Designing an antibody Fv against Sutterella CyaY

A tryptophan lies on a strand at this binding site on Sutterella CyaY, with a leucine, a pair of glycines and several charged residues nearby. The binder is an antibody Fv. All structures and outcomes here are a model's predictions, not laboratory measurements.

Target sequence: MDETKFLELADAELNRLQDAIESESDDAECTRSGNVLSIVTDDGPEVVVNIQTPMREIWLASLRGGYHFRLEGGVWKERRTGETLEARLRAAMKP

Starting Fv: VH: EVQLVQSGAEVKKPGESLKISCKGSGYDVNIAAMGWVRQMPGKGLEWMGIILLATGETRYSPSFQGQVTISADKSITTAYLQWSSLKASDTAMYYCARLDALDHAWQVTLWGQGTLVTVSS VL: DIVMTQTPLSSPVTLGQPASISCRSSQSLLDSYGDNRLSWLQQRPGQPPRLLIYEASNRFSGVPDRFSGSGAGTDFTLKISRVEAEDVGVYYCMQSGDDPRTFGGGTKVEIK

Predicted complex (target, then binder):
Amino acid sequence: MDETKFLELADAELNRLQDAIESESDDAECTRSGNVLSIVTDDGPEVVVNIQTPMREIWLASLRGGYHFRLEGGVWKERRTGETLEARLRAAMKP
Amino acid sequence: EVQLVQSGAEVKKPGESLKISCKGSGYDVNIAAMGWVRQMPGKGLEWMGIILLATGETRYSPSFQGQVTISADKSITTAYLQWSSLKASDTAMYYCARLDALDHAWQVTLWGQGTLVTVSS
Amino acid sequence: DIVMTQTPLSSPVTLGQPASISCRSSQSLLDSYGDNRLSWLQQRPGQPPRLLIYEASNRFSGVPDRFSGSGAGTDFTLKISRVEAEDVGVYYCMQSGDDPRTFGGGTKVEIK
Repeated sequence: MDETKFLELADAELNRLQDAIESESDDAECTRSGNVLSIVTDDGPEVVVNIQTPMREIWLASLRGGYHFRLEGGVWKERRTGETLEARLRAAMKP
Repeated sequence: EVQLVQSGAEVKKPGESLKISCKGSGYDVNIAAMGWVRQMPGKGLEWMGIILLATGETRYSPSFQGQVTISADKSITTAYLQWSSLKASDTAMYYCARLDALDHAWQVTLWGQGTLVTVSS
Repeated sequence: DIVMTQTPLSSPVTLGQPASISCRSSQSLLDSYGDNRLSWLQQRPGQPPRLLIYEASNRFSGVPDRFSGSGAGTDFTLKISRVEAEDVGVYYCMQSGDDPRTFGGGTKVEIK
């Protein structure tokens, strides 16, 4: 995938996730800085979602674990498990 | 090439403070996690705790909670292990470890060279 | 805490012969993704540990194929098909299935 197209799609996904979380939760604080989206809740671990351009991936990290996602069929998925970025993010935010 | 370089060996007396460091290179701090491991002389390995460099958030093994402080300076990709008051029983080799998400969870993929801490009167 | 029991404590081996190291956990290391949260580490004399095997059976980059891991749940094995002089050291299993991470007691492999 071309770098410019990858960045457009990855940036759009981080924006979409931020908008969804902020619209659904009053206790989630999202901070976006360039390629990094940080999500803090009252009771859960901090979650960092980061665009990794050289790998053509979006990475998610917290103290509980780290995950890598690639775009497959219009959906950001972890290659081995098939879990979507959104599903993992919502699970990672839980206390 | 990714490397972890730890600060040099320390000889201390009981009651003194100490802060040792582990500097990484070639690592994206926004997704980096580092751990600390103790190895007492002639003994096995003990997990002390983990820090997520991007956030400074820590998790300690219960036996080390309140005994040490793990911290980081992400601007220089460095994790720290600190004692406010050393005991003779703190004499050990201390390793830092880099954790990477090889598949979908934190895996310890790289180890520092170790920092020998000797505490004796 | 998950207790990791490692056997044997010492494994003297004739050069070129196989070695087998066992690790048993006090509870299952199988996670919700179907992966066994078990790693094998090697610590050569005077050196830091290094990763050999992760998720019970996956060989880490740069690790010779004479090292293999197997097992699931609570019982795991590291095998060295033909022990070489450079394989001398202490081998540890480590679990990451539950906090805190815990290690086996170690197995010293040495050439007799």

Binder residues carry H: for the heavy chain or L: for the light chain, and unprefixed residues belong to the target. Numbering is sequential along each chain. Each round is compared with the parent, the best design so far.

1. What does H:p.Ile31Pro/p.Ile50Leu/p.His104Pro do? Result: predicted binding is far weaker, and the parent stays. In the parent, H:Ile31 rests on Trp59, H:Ile50 meets Leu63, and H:His104 lies against Tyr67 while hydrogen-bonding to Arg80. The variant cannot be placed reliably. Proline restricts the backbone and may distort both loops, but no single change can be blamed.

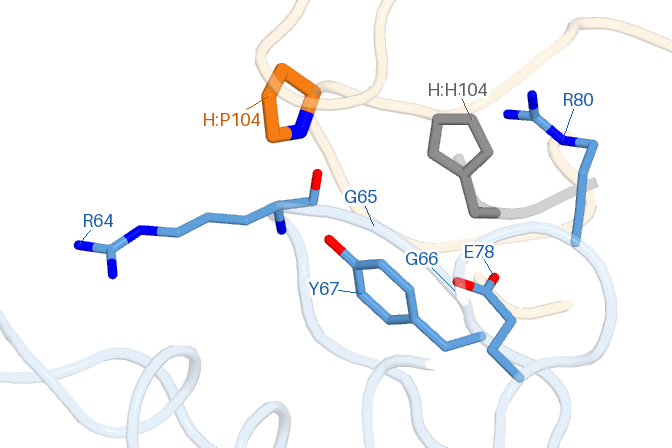
H:p.His104Pro laid onto the parent's pose near Gly66, Tyr67 and Arg80, with the old side chain gray, the new one orange and target residues blue. Throughout, dashed lines are the polar contacts of just the one model drawn; the description keeps to bonds found in a majority of the models.

2. How does H:p.Ala105His fare? Result: it is expected to help, and this design becomes the parent. The CDR-H3 alanine only grazes Gly66, and the histidine has no lasting target contact, so the contacts leave the gain unexplained.

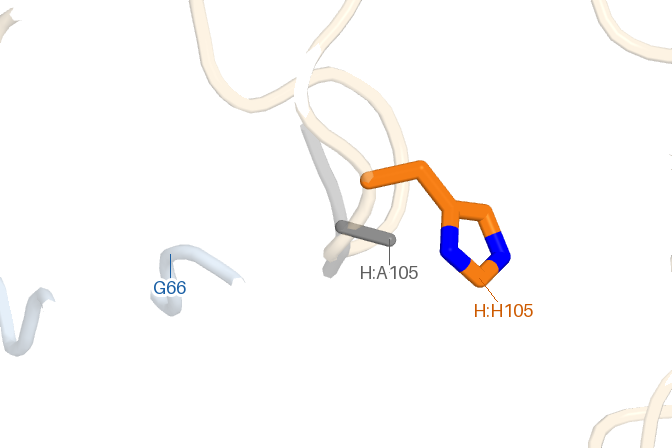
H:p.Ala105His beside target Gly66.

3. What follows from H:p.Ile50Val/p.Leu52Asn? Result: the pair is predicted to destabilize the complex severely and is dropped. Both original CDR-H2 residues sit against Leu63, with H:Leu52 also reaching Ser62. No dependable binding geometry emerges for the variant. Shortening one side chain and making the other polar probably spoils the nonpolar cover over Leu63.

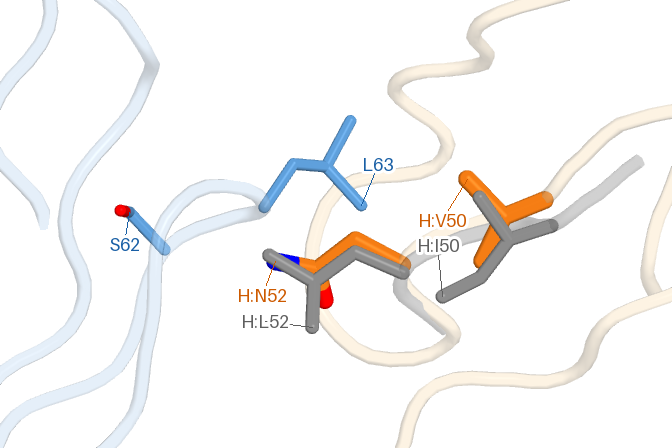
H:p.Ile50Val/p.Leu52Asn with target Ser62 and Leu63.

4. What about the charge reversal H:p.Glu57Lys? Result: it ranks far lower and is not kept. The CDR-H2 glutamate touches Leu63 and hydrogen-bonds to the backbone of Glu46. With lysine, the Fv's placement is uncertain. A positive charge looks attractive beside Glu46, but lysine cannot accept a backbone hydrogen bond, which may matter more.

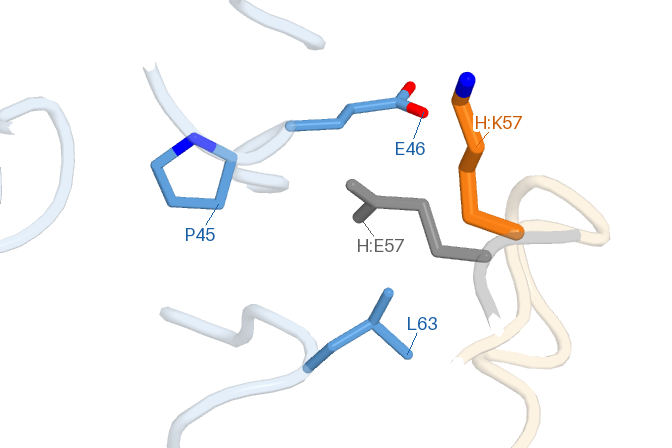
H:p.Glu57Lys near target Pro45, Glu46 and Leu63.

5. How does H:p.Glu57Lys/p.Arg59Ala compare? Result: it is expected to hurt greatly, so the parent stands. H:Arg59 lies on Leu63 in the parent, as does H:Glu57. The variant again has no trustworthy pose, so removing a nearby positive charge does not rescue the lysine.

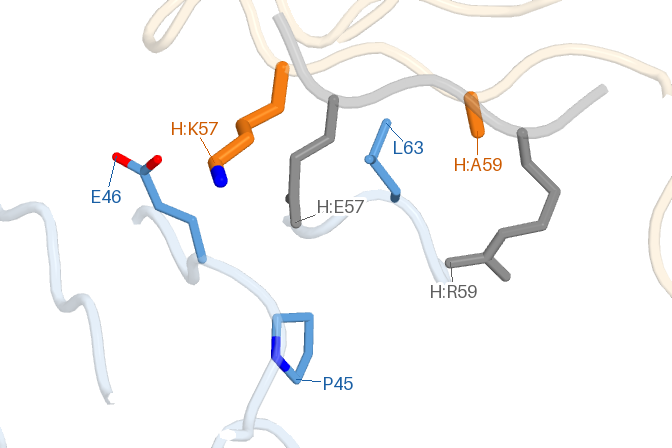
H:p.Glu57Lys/p.Arg59Ala near target Pro45, Glu46 and Leu63.

6. What happens with H:p.Asp103Asn/p.Val108Pro in CDR-H3? Result: the Fv is predicted to bind more tightly, and both changes carry forward. H:Asp103 only brushes Arg80, whereas the neutral asparagine settles against it. Neither valine nor proline at H:108 holds a target contact. Closer packing or a stiffer loop could be responsible, but the two are not tested separately.

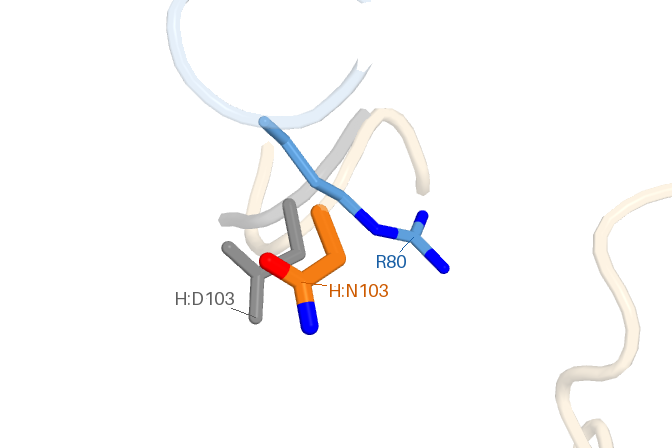
H:p.Asp103Asn beside target Arg80.

7. What does H:p.Ala32Phe do in CDR-H1? Result: predicted binding is essentially unchanged, and the parent stays. Neither side chain engages the target consistently, so the added ring seems merely tolerated.

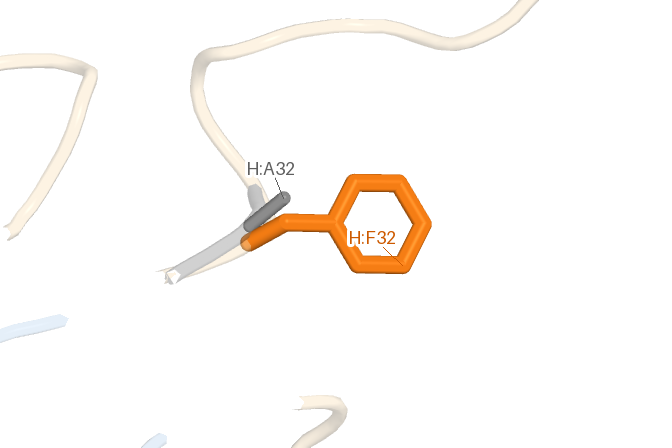
H:p.Ala32Phe, with no target residue close enough to draw.

8. How does H:p.Val29Asn/p.Ala32Phe/p.Ala54Ile fare? Result: the set is predicted to stabilize the complex and gives the new parent. H:Asn29 leans on Trp59, where valine made no regular contact. H:Ile54 meets Val48 as alanine did, but offers more nonpolar surface, while H:Phe32 stays off the target. Elsewhere, H:Ile31 gains Asn50 and H:Asp28 loses its hydrogen bond to Gln52. Given round 7, the benefit plausibly comes from H:29, H:54 or both.

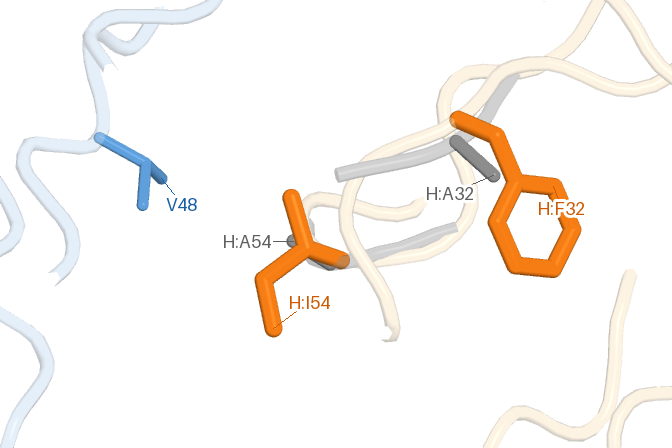
H:p.Ala32Phe/p.Ala54Ile with target Val48.

9. What comes of H:p.Ile31Trp/p.Trp106Ile? Result: the variant ranks far lower and is set aside. H:Trp31 keeps Asn50 and Trp59 and spreads onto Val48, Val49 and Ala61. H:Ile106 touches Leu63 and Gly65, but gives up tryptophan's packing on Ala61 and its hydrogen bonds to the Ser62 and Leu63 backbone. H:Asn29 also loses Trp59 and H:His104 loses Glu78, although the light chain gains contacts. The extra packing apparently cannot offset these losses.

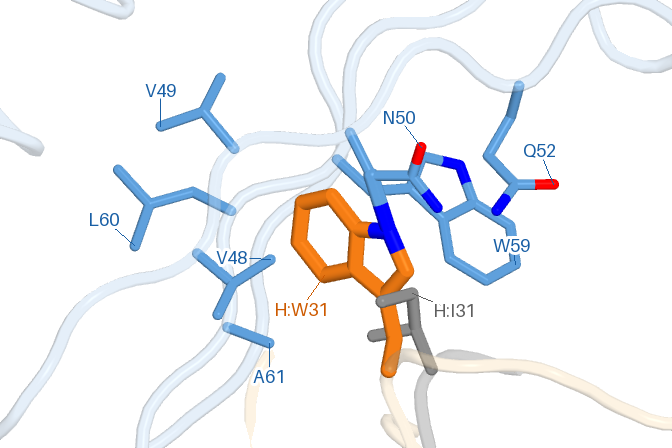
H:p.Ile31Trp among target Val48, Asn50, Trp59 and Ala61.

10. What is the effect of H:p.Glu57Tyr/p.His104Ser? Result: much weaker binding is predicted, and neither change is kept. Tyrosine lies against Pro45 and Glu46 but lacks glutamate's backbone hydrogen bond and Leu63 contact. H:Leu52 slips off Leu63 too. Serine retains histidine's links to Gly66, Tyr67 and Glu78, but not its hydrogen bond to Arg80. Losses at either site could contribute.

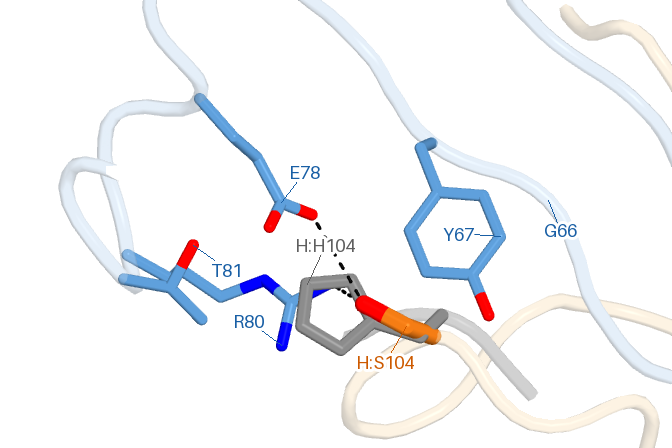
H:p.His104Ser near target Gly66, Tyr67, Glu78 and Arg80.

11. What about L:p.Gly97Val in CDR-L3? Result: it ranks about level with the parent and is not adopted. The position has no persistent target contact before or after, which probably explains the indifference.

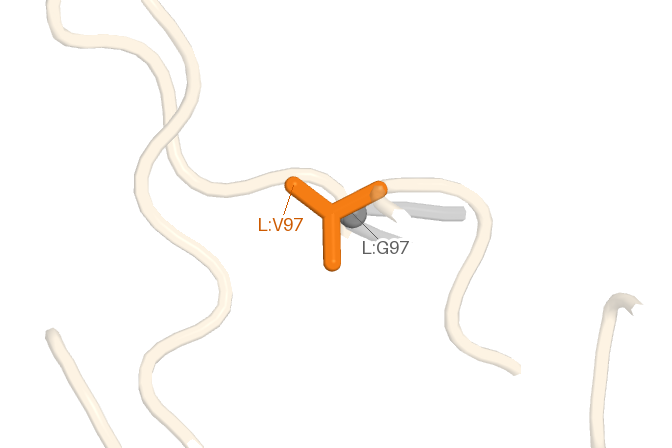
L:p.Gly97Val, with no target residue near enough to show.

12. How does H:p.Ile31Asn/p.Thr55Tyr with L:p.Tyr33Gln compare? Result: the Fv is predicted to bind far more weakly, and the parent remains. H:Asn31 keeps Trp59 but loses Asn50. H:Tyr55 extends beyond threonine's Glu46 contact to Val36, Ser38 and Val48. In CDR-L1, glutamine only skims Arg88, whereas tyrosine hydrogen-bonds to it and rests on Thr81. The lost contacts may outweigh the new ones, though their shares cannot be separated.

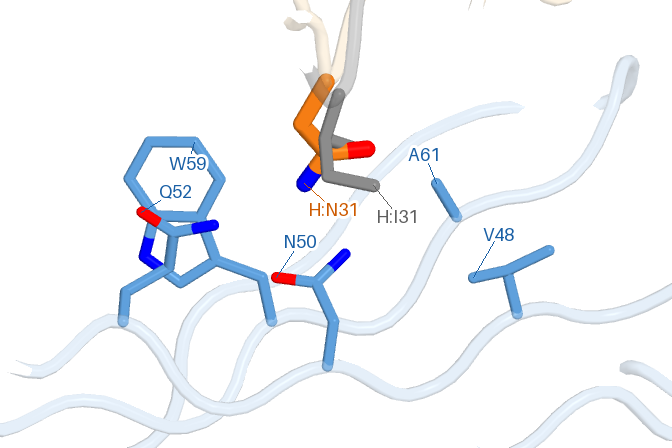
H:p.Ile31Asn near target Asn50 and Trp59.

13. What does H:p.Asn29Asp with L:p.Asp35Glu do? Result: the pair is expected to hurt and is discarded. Asparagine's packing on Trp59 dwindles to aspartate's glancing contact with Trp59 and Gln52. L:Glu35 loses the salt bridge that L:Asp35 makes with Arg80. Since the charge there is preserved, that bridge seems to depend on side-chain length.

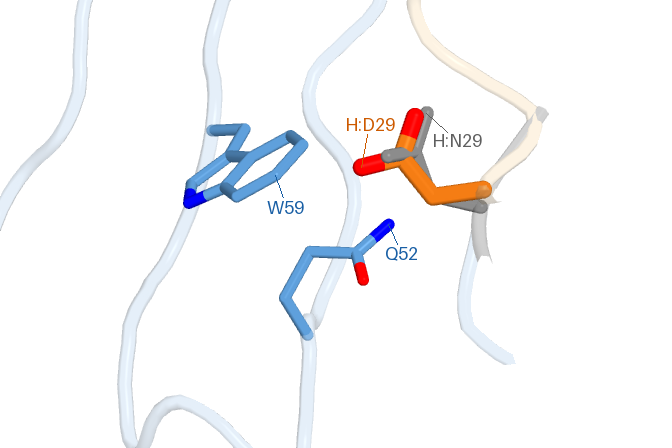
H:p.Asn29Asp beside target Gln52 and Trp59.

14. What happens with H:p.Trp106Gly and L:p.Tyr33Trp? Result: they are predicted to destabilize the complex greatly, so the parent stays. Glycine removes the ring that covers Ala61 and Gly65, while a bulkier ring replaces the tyrosine that engages Thr81 and Arg88. The variant has no reliable placement. A cavity at H:106 and the missing tyrosine hydroxyl are both plausible causes.

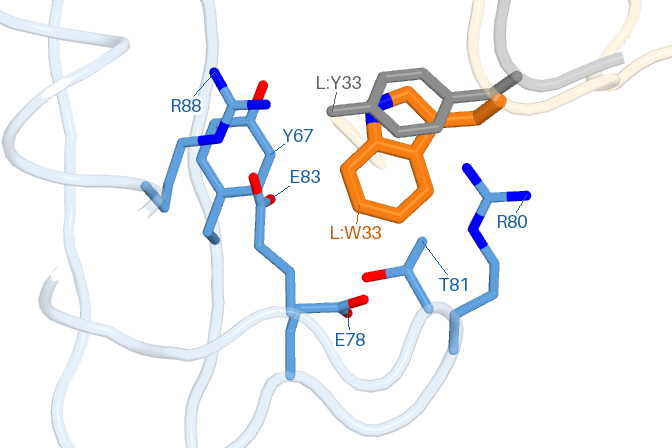
L:p.Tyr33Trp laid onto the parent's pose near target Thr81, Glu83 and Arg88.

15. How does H:p.Ile50Met/p.His104Asp fare? Result: predicted binding holds about steady, and the parent is retained. Methionine covers Leu63 as isoleucine does. Aspartate preserves the backbone hydrogen bond to Gly66 and the Tyr67 contact, and forms a salt bridge with Arg80. It also trades histidine's hydrogen bond to Glu78 for a like-charge encounter, so gain and penalty may cancel.

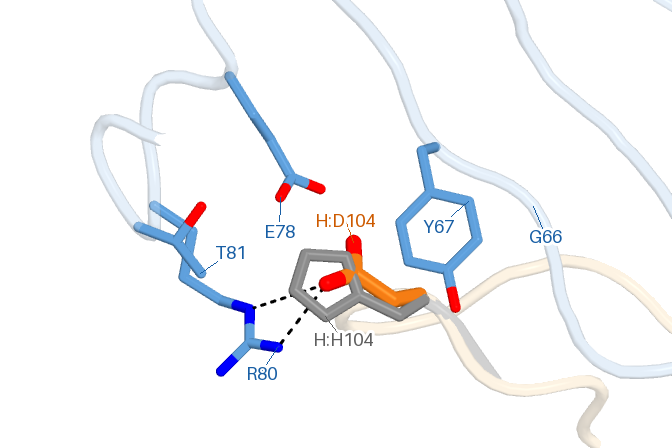
H:p.His104Asp near target Gly66, Tyr67, Glu78 and Arg80.

16. What follows from H:p.Ile31Leu/p.Glu57Arg with L:p.Asp35Gln? Result: the variant ranks lower and is dropped. Leucine keeps Asn50 and Trp59 and adds Ala61. Arginine forms a salt bridge with Glu46 but lacks the backbone hydrogen bond, and neutral L:Gln35 trades the Arg80 salt bridge for a faint touch. H:Asn29 also leaves Trp59, and L:Tyr33 leaves Thr81. The new charge pair appears insufficient to compensate.

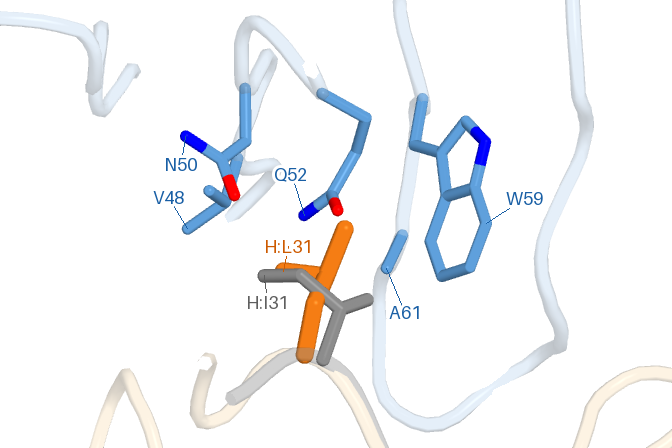
H:p.Ile31Leu near target Asn50, Trp59 and Ala61.

The best design overall comes from round 8 and carries H:p.Val29Asn/p.Ala32Phe/p.Ala54Ile/p.Asp103Asn/p.Ala105His/p.Val108Pro, with the light chain unchanged. Its predicted binding is far stronger than the starting Fv's, and its interface is modelled with confidence.

Final Fv: VH: EVQLVQSGAEVKKPGESLKISCKGSGYDNNIFAMGWVRQMPGKGLEWMGIILLITGETRYSPSFQGQVTISADKSITTAYLQWSSLKASDTAMYYCARLDALNHHWQPTLWGQGTLVTVSS VL: DIVMTQTPLSSPVTLGQPASISCRSSQSLLDSYGDNRLSWLQQRPGQPPRLLIYEASNRFSGVPDRFSGSGAGTDFTLKISRVEAEDVGVYYCMQSGDDPRTFGGGTKVEIK

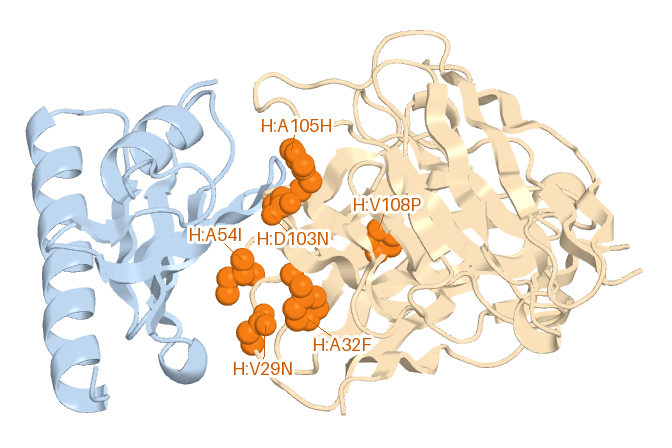
The whole final complex, with the target pale blue, the binder pale orange and side chains that differ from the start as orange spheres.

What does this target want from a binder? The predictions favor nonpolar cover for Leu63 from H:Leu52 and an isoleucine or methionine at H:50. On the strands, they favor H:Ile31 and H:Asn29 against Trp59, together with H:Ile54 on Val48. At H:106 they favor tryptophan, which both covers Ala61 and Gly65 and hydrogen-bonds to the target backbone.

Among polar contacts, the predictions favor glutamate at H:57 for the Glu46 backbone, despite the like charges, and tyrosine at L:33 for Thr81 and Arg88. Around Arg80, they favor the short acid L:Asp35, H:Asn103, and a side chain at H:104 that bonds to the arginine, either histidine or aspartate.

They disfavor lysine at H:57, shrinking H:106, thinning the cover on Leu63, prolines at H:31 and H:104, and trading established hydrogen bonds for bulk. Most of these preferences are inferred from combined changes, and the warning against H:Lys57 is the one tested on its own.